# Reading the interface of a minibinder for dihydroneopterin aldolase

The starting design is a 73-residue helical minibinder aimed at bacterial dihydroneopterin aldolase, an enzyme of folate synthesis.

Target sequence: MDIIFLRGLQIETIIGIYAWERETRQTVILDIEMGCDIRNAGKTDSIDHALDYKAVSKHLISFVAQSEFFLVEKLAEEIASTLLNNFKVPWLRLTLNKKGAIRGASDVGIIIERGEKP

Starting binder: GLKEKLAIIAEIILKNVTEQQKKAVLPIFGKILKKVENGKISEDKLEKVYDKVKSMPEDYEDEKIDLFLELAR

This is the structural model for those sequences.
Amino acid sequence: MDIIFLRGLQIETIIGIYAWERETRQTVILDIEMGCDIRNAGKTDSIDHALDYKAVSKHLISFVAQSEFFLVEKLAEEIASTLLNNFKVPWLRLTLNKKGAIRGASDVGIIIERGEKP
Amino acid sequence: GLKEKLAIIAEIILKNVTEQQKKAVLPIFGKILKKVENGKISEDKLEKVYDKVKSMPEDYEDEKIDLFLELAR
Repeated sequence: MDIIFLRGLQIETIIGIYAWERETRQTVILDIEMGCDIRNAGKTDSIDHALDYKAVSKHLISFVAQSEFFLVEKLAEEIASTLLNNFKVPWLRLTLNKKGAIRGASDVGIIIERGEKP
Repeated sequence: GLKEKLAIIAEIILKNVTEQQKKAVLPIFGKILKKVENGKISEDKLEKVYDKVKSMPEDYEDEKIDLFLELAR
């Protein structure tokens, strides 16, 4: 299984349960690994055989920036659903990092894995 | 004065906040300052908030910020 990845994708969003969190934007950072087979794109040098990771990035930036979920778990599930269903990604691993949300920790977040490894 | 009391409350709240919490507090402070300048917040109300924030445990930053937000509303 080959992997296409996006690392350090920073997005300002509304996330959290406290009243101040509903009214202010917080930075989340996404790391996304997507299962693929790059052999046909590598052989042909043709965009017809490649995952459009630029389109994925643009869509996720818009979706997450416009979202107002309370829980990181729900945000992560919605991101995964978009990749599996809209972009037809067969397998993914998502790290959702609520950087700077815990005093004394540089990072706090969740890692989820969804789909079937090709 | 009222502005000085507001600044003291903000200083207490900002003592142990995260970067994300600090980013939230600054606009809230600005909204409250405008209310003070327009005569829309009483000294008694600011004193009550000061007393409550001062009495809260050190690790209650989210609750202190939410209390501060109520002043801005």

The binder's second and fourth helices flank the target's W20. Helix 2 and the loop before it also meet the target's K99–R103 loop, while helix 4 and the terminal R73 face the target's Y18, A19 and E23.

All structures and binding changes here are computed, not measured. Each variant is compared with the parent sequence, the best design up to that point, and all substitutions are in the binder.

## E19D

Problem: Does the E19D variant show enhanced predicted affinity over the parent sequence?

Solution: No, comparable. The binder's E19 only grazes the target's G100, and the shorter aspartate makes no lasting contact, so little seems to be at stake. The parent sequence stays.

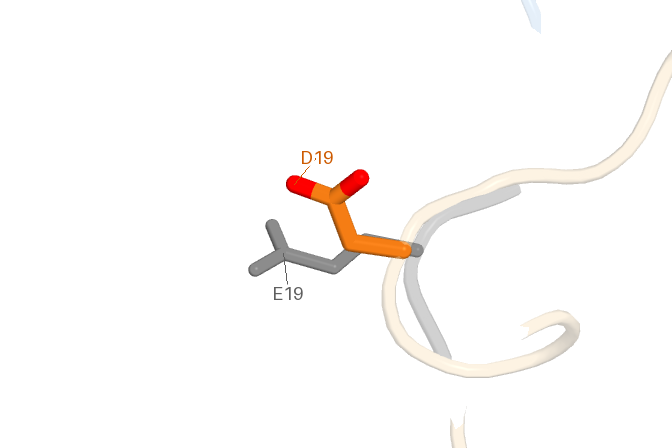
E19D, with the old side chain gray and the new one orange; target residues, blue in close-ups, are too distant to appear here. In every panel, a dashed line is a polar contact in that particular model; a bond that most other predictions lack is treated as absent in the text.

## D62G

Problem: Does D62G cost us anything in predicted binding?

Solution: Yes, binding is lost. The binder's D62 rests against the target's Y18 and hydrogen-bonds to its W20. Glycine gives up that bond, hardly reaches either ring and may also loosen helix 4. D62 stays.

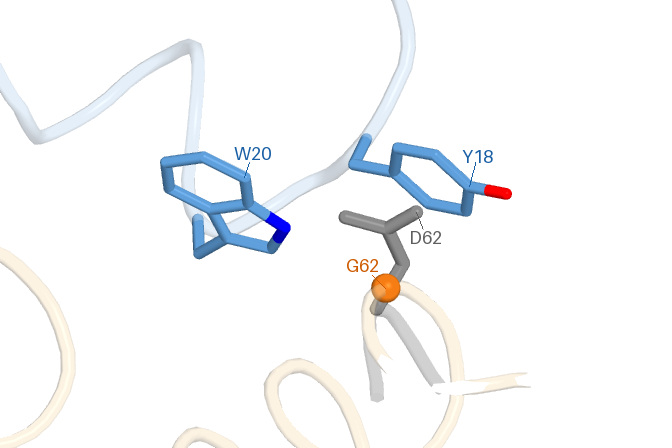
D62G beside the target's Y18 and W20.

## Q20E

Problem: Should Q20E be avoided?

Solution: Not necessarily; it is predicted to be neutral. The binder's Q20 touches the target's Q26 and hydrogen-bonds to the backbone of its K99. Glutamate loses that bond but settles against the target's K99 and G100. Gains and losses nearby may cancel, and Q20 is kept.

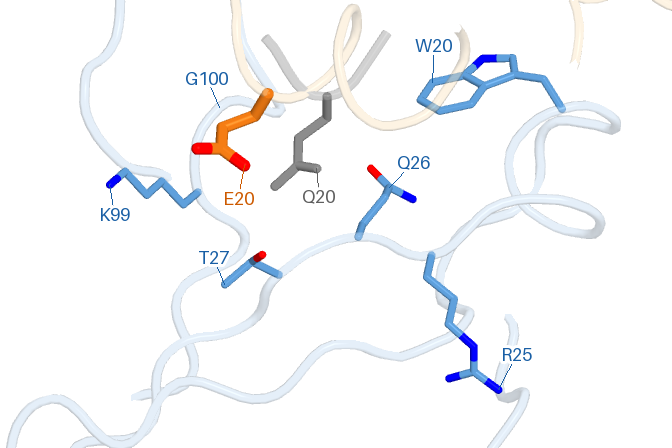
Q20E with the target's Q26, K99 and G100.

## T18S

Problem: Is T18S a help, a hindrance, or neither for predicted binding?

Solution: A help. Serine keeps threonine's hydrogen bond to the target's G100 backbone and adds one to its A101. The binder's E19 and Q20 also gain backbone bonds with that glycine, although its E61 loses a salt bridge to the target's R103. Removing the methyl group probably lets the chains fit closer. T18S joins the parent sequence.

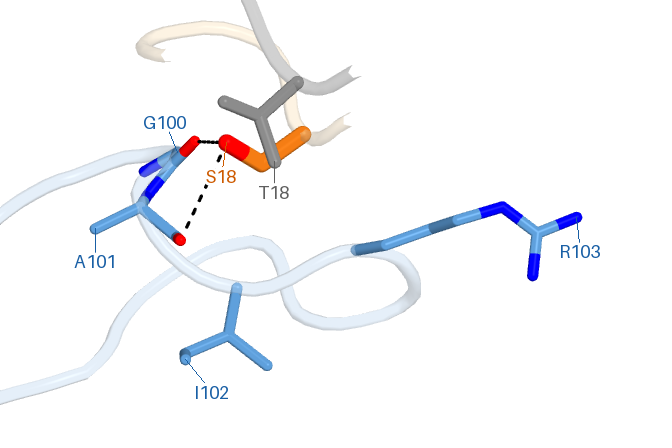
T18S against the target's G100, A101, I102 and R103.

## Q20N

Problem: Does Q20N improve predicted affinity?

Solution: No, it is greatly diminished. In this parent sequence, the binder's Q20 hydrogen-bonds to the target's backbone at T27, K99 and G100. Asparagine merely touches the target's K99, and the binder's S18 loses contacts too. Since glutamate was tolerated earlier, the missing length is a likely cause. Q20 stays.

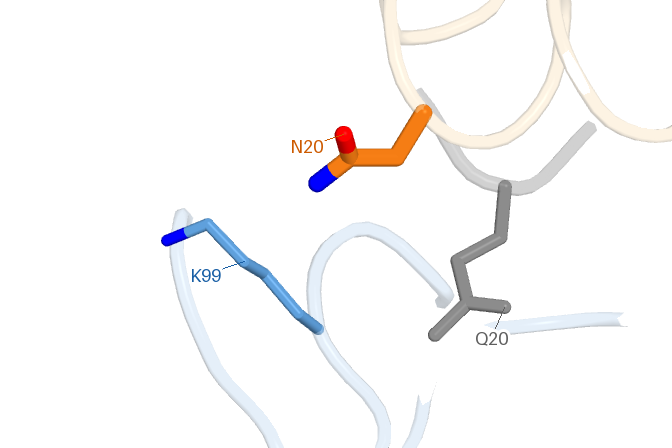
Q20N near the target's K99, with the old binder laid onto the new pose.

## Q21E

Problem: Is there a predicted cost to Q21E?

Solution: Yes, binding weakens. Both side chains lie against the target's W20, but the binder's neighboring Q20 loses its bond to the target's T27. A negative charge may be unwelcome beside the indole ring. Q21 is retained.

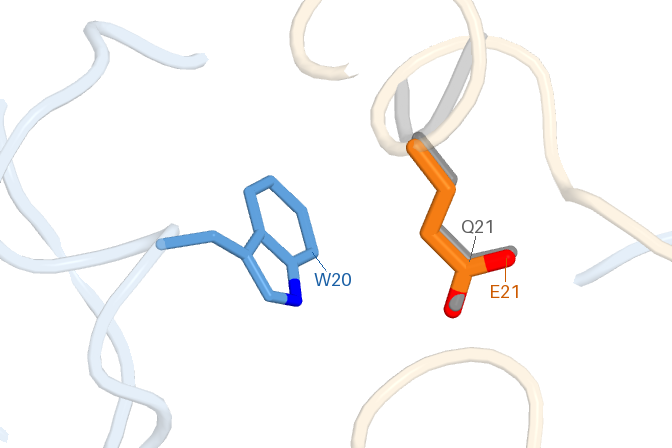
Q21E beside the target's W20.

## E19D on the T18S background

Problem: With S18 in the binder, should E19D be avoided?

Solution: Not necessarily; the prediction is neutral. Either residue touches the target's G100 and bonds to it backbone to backbone, which plausibly makes side-chain length unimportant. E19 remains.

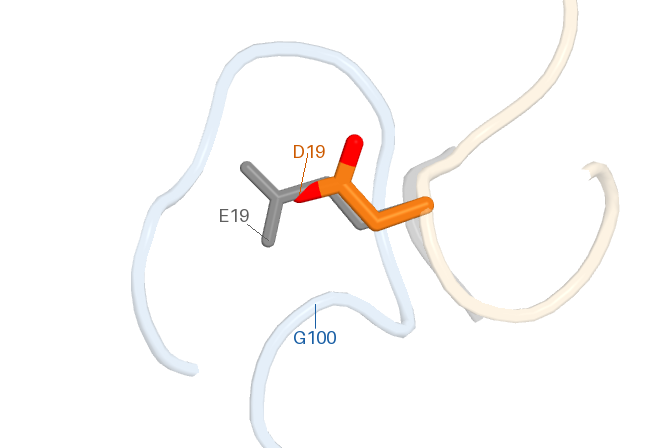
E19D beside the target's G100.

## D62M

Problem: What is the verdict on D62M: help, hindrance, or neither?

Solution: A predicted hindrance. Methionine contacts the target's Y18 and W20 but lacks aspartate's hydrogen bond to the tryptophan, and the binder's S18 loses contact with the target's A101 and I102. Hydrophobic contact appears to be a poor exchange here. D62 stays.

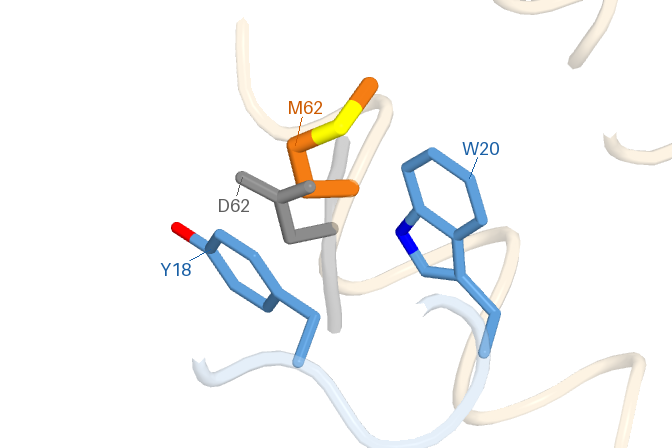
D62M with the target's Y18 and W20.

## P27F

Problem: Does the P27F variant show enhanced predicted affinity?

Solution: Yes, enhanced. Proline makes no lasting target contact, whereas phenylalanine leans on the target's T24. The binder's I28 joins it there, and its K23 gains a bond to the target's R25 backbone. Both the added surface and the removal of proline from helix 2 may contribute. P27F is carried forward.

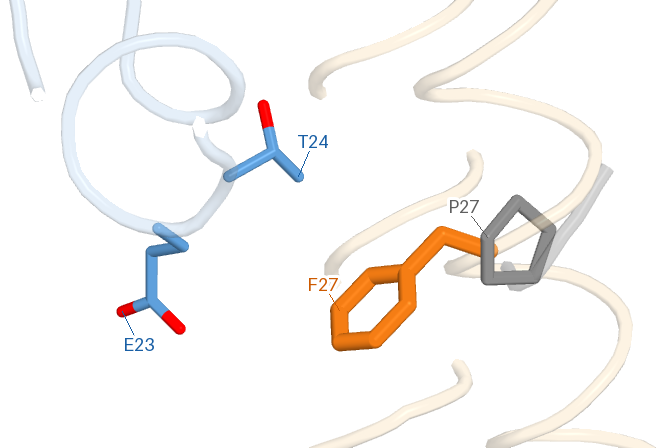
P27F near the target's E23 and T24.

## Q20F and R73K

Problem: Do Q20F and R73K together cost us any binding?

Solution: Yes, a large loss is predicted. Phenylalanine makes broad contact but cannot supply glutamine's bonds to the target's T27 and K99, and lysine drops arginine's salt bridge to the target's E23. The binder's K23 also loses its links to the target's E12, R25 and T27. The blame cannot be divided, and neither substitution is kept.

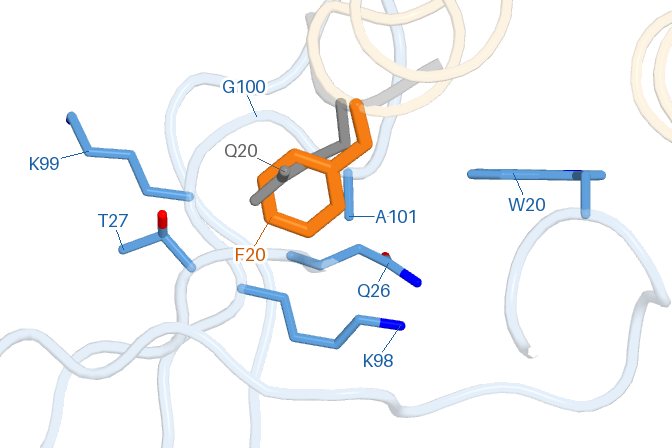
Q20F among the target's Q26, T27 and K98–A101.

## D66Y

Problem: Should D66Y be avoided?

Solution: Yes, predicted binding drops sharply. The binder's D66 hydrogen-bonds to the backbone of the target's A19 and W20, at the start of a helix, where exposed NH groups suit a carboxylate. Tyrosine only touches that alanine, so losing this helix cap probably explains the drop. D66 stays.

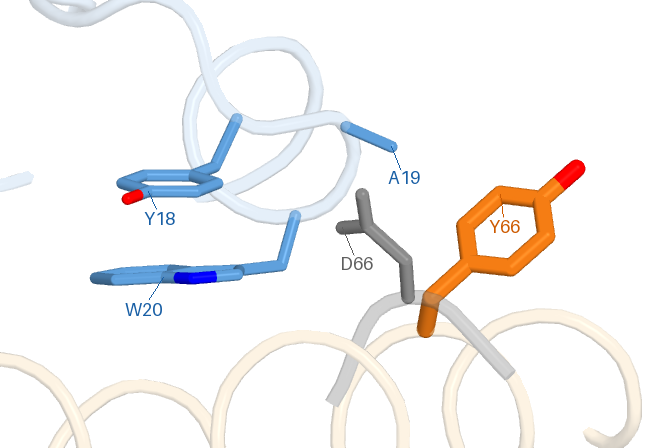
D66Y with the target's Y18, A19 and W20.

## L69A and R73E

Problem: Is pairing L69A with R73E a help, a hindrance, or neither?

Solution: A major hindrance in the model. Alanine gives up most of leucine's contact with the target's A19 and E23, while glutamate replaces the salt bridge to that E23 with a nearby like charge. Either could hurt, and both are discarded.

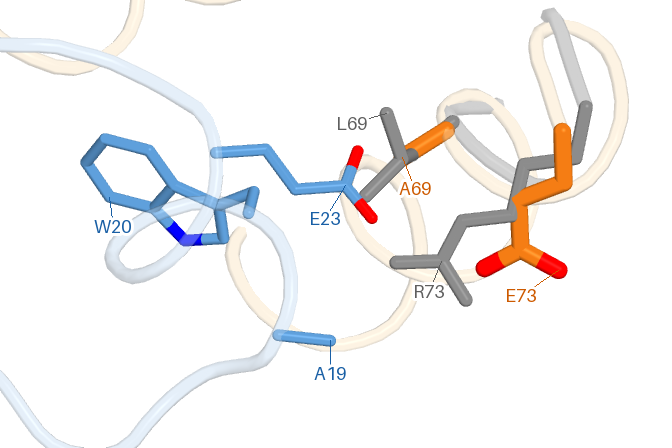
L69A and R73E facing the target's A19, W20 and E23.

## R73Y

Problem: Does R73Y alone enhance predicted affinity?

Solution: No, it is comparable. Tyrosine only brushes the target's E23, so arginine's salt bridge seems dispensable, perhaps because it sits at the binder's flexible end. The parent sequence is unchanged.

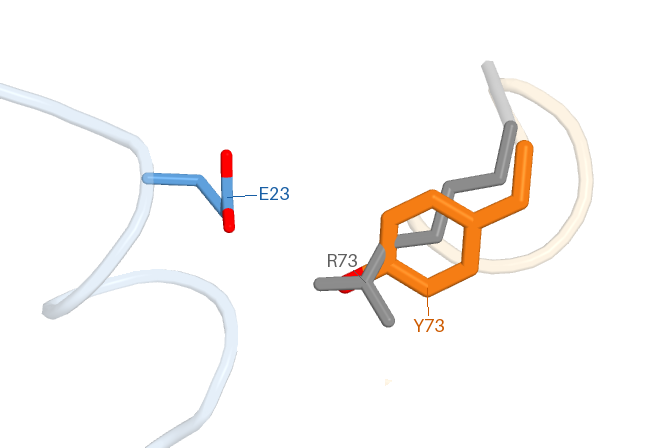
R73Y near the target's E23.

## Q21E and I28L

Problem: Does combining Q21E with I28L cost anything?

Solution: Yes, predicted binding falls. The binder's residue 21 still meets the target's W20, and residue 28 its T24, so the contacts offer no explanation. Q21E was unfavorable alone and may account for the loss. Neither is kept.

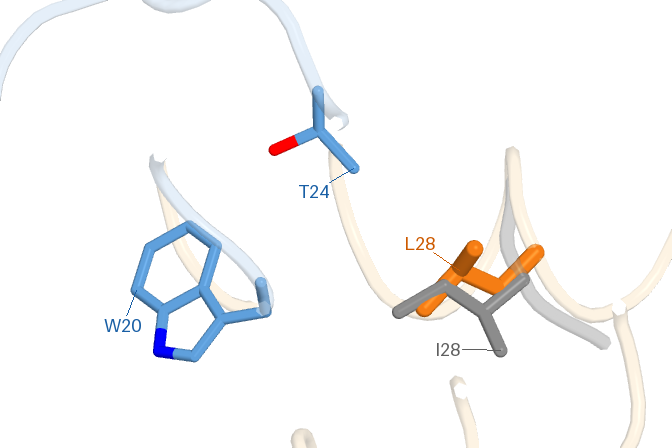
I28L with the target's W20 and T24.

## S18A and Q21R

Problem: Should S18A with Q21R be avoided?

Solution: Yes, modelled binding drops. Alanine cannot make serine's hydrogen bonds to the target's G100 and A101, although arginine gains a bond to that A101 and stays against the target's W20. The missing hydroxyl is a plausible cause, but neither substitution is isolated. Both are dropped.

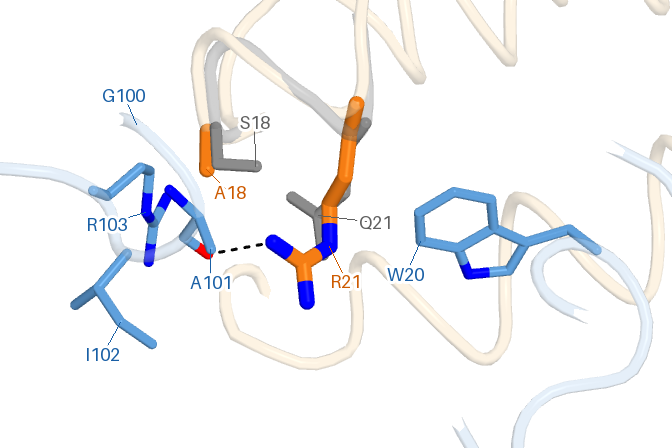
S18A and Q21R with the target's W20 and G100–R103.

## D66F

Problem: Is D66F expected to help binding, hinder it, or do neither?

Solution: To hinder it greatly. Like tyrosine, phenylalanine touches the target's A19 but loses aspartate's backbone hydrogen bonds and its contact with the target's Y18. This strengthens the case for a helix cap. D66 stays.

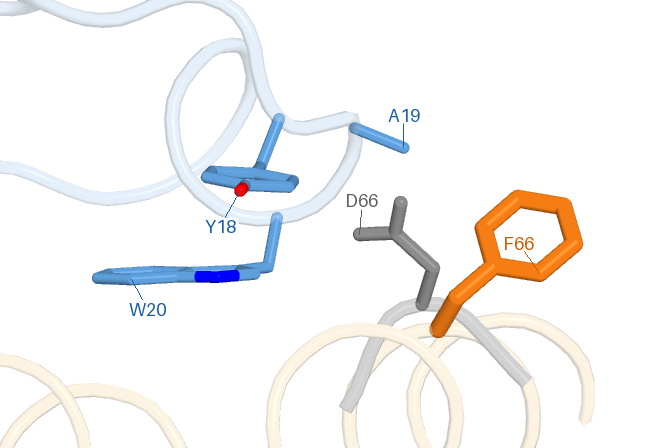
D66F beside the target's Y18, A19 and W20.

## D62E

Problem: Does the D62E variant show enhanced predicted affinity?

Solution: No, diminished. Glutamate keeps the charge, the contact with the target's Y18 and the hydrogen bond to its W20, so the contacts do not explain the loss. Together with the glycine and methionine variants, this suggests that aspartate's size matters as well as its chemistry. D62 stays.

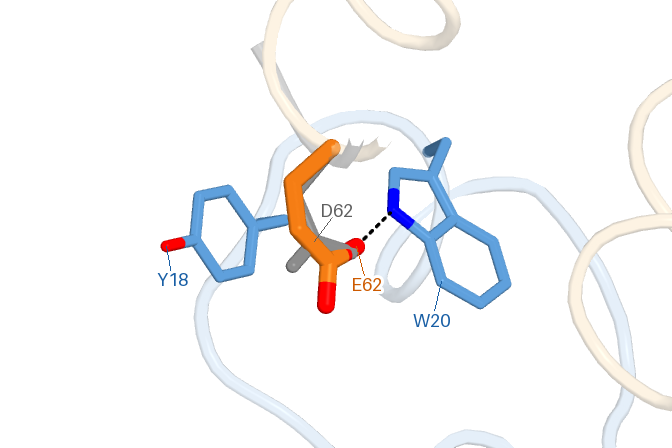
D62E against the target's Y18 and W20.

## V17A and R73Y

Problem: Do V17A and R73Y together cost us any predicted binding?

Solution: No, they gain binding. Alanine, like valine, only skims the target's R103, but the binder's N16 gains a backbone bond to that arginine. Tyrosine trades the salt bridge for faint contact with the target's A19 and E23. R73Y alone was neutral, which points to V17A, by itself or in combination, perhaps through easing the binder's loop. Both are carried forward.

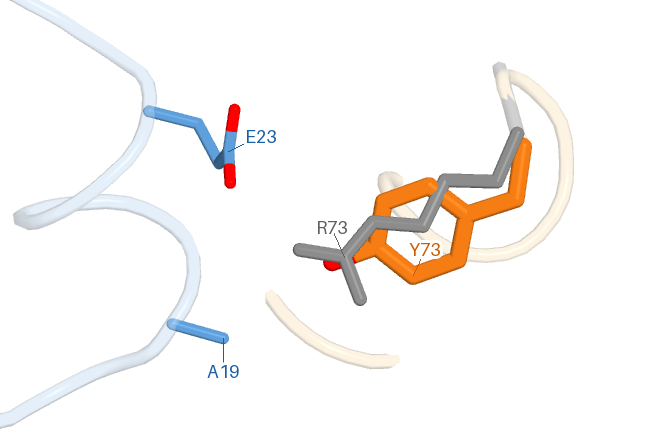
R73Y near the target's A19 and E23.

## L69S

Problem: Should L69S be avoided?

Solution: Yes, predicted binding drops. Leucine covers the target's A19 and E23, while the small, polar serine has no lasting contact. The binder's Y73 now lies against that glutamate but apparently cannot compensate. L69 stays.

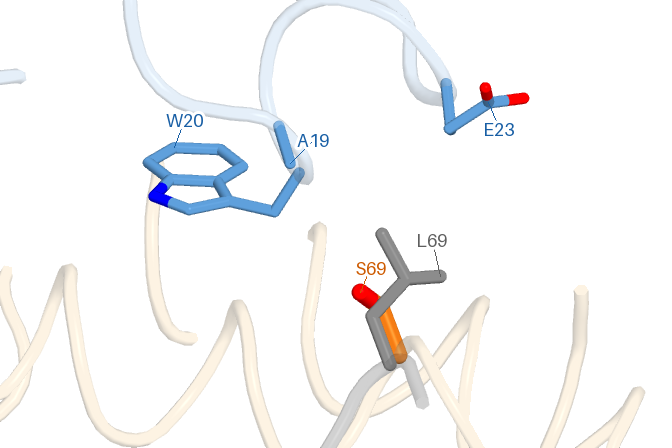
L69S facing the target's A19, W20 and E23.

## The final design

The best design carries V17A, T18S, P27F and R73Y. It is predicted to bind far better than the start, with a confidently modelled interface.

Final binder: GLKEKLAIIAEIILKNASEQQKKAVLFIFGKILKKVENGKISEDKLEKVYDKVKSMPEDYEDEKIDLFLELAY

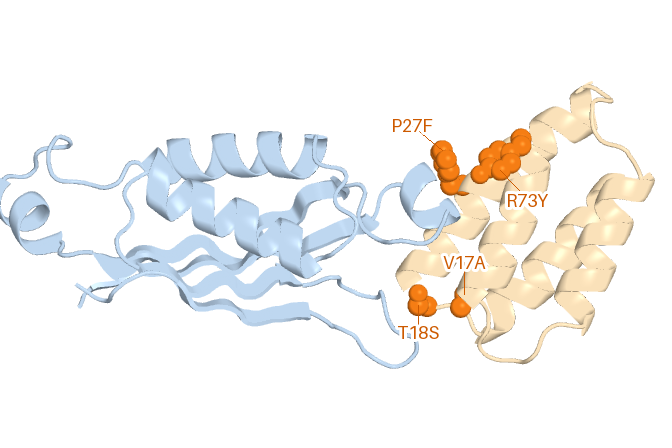
The final complex, with the target pale blue, the binder pale orange and side chains that differ from the start as orange spheres.

## What this target wants from a binder

The predictions favor polar side chains that fit the target's exposed backbone. The binder's D66 caps the helix at the target's A19 and W20, its S18 bonds to the target's G100 and A101, and its Q20 reaches the target's T27 and K99. At binder position 62, aspartate outperforms every alternative tried against the target's Y18 and W20.

Around these anchors, the models favor hydrophobic cover: the binder's L69 on the target's A19 and E23, and its F27 on the target's T24. Uncharged glutamine suits binder position 21, and alanine at 17 is favored at least alongside Y73. Position 19 accepts either acid, and position 73 does not seem to need a salt bridge.

The predictions argue against aromatic rings at binder position 66, a shortened side chain at 20, glutamate at 21, a small residue at 69 and replacing the aspartate at 62. They also disfavor combinations that remove the hydroxyl at 18, put phenylalanine at 20 or set an acid opposite the target's E23, though those substitutions were never tried alone.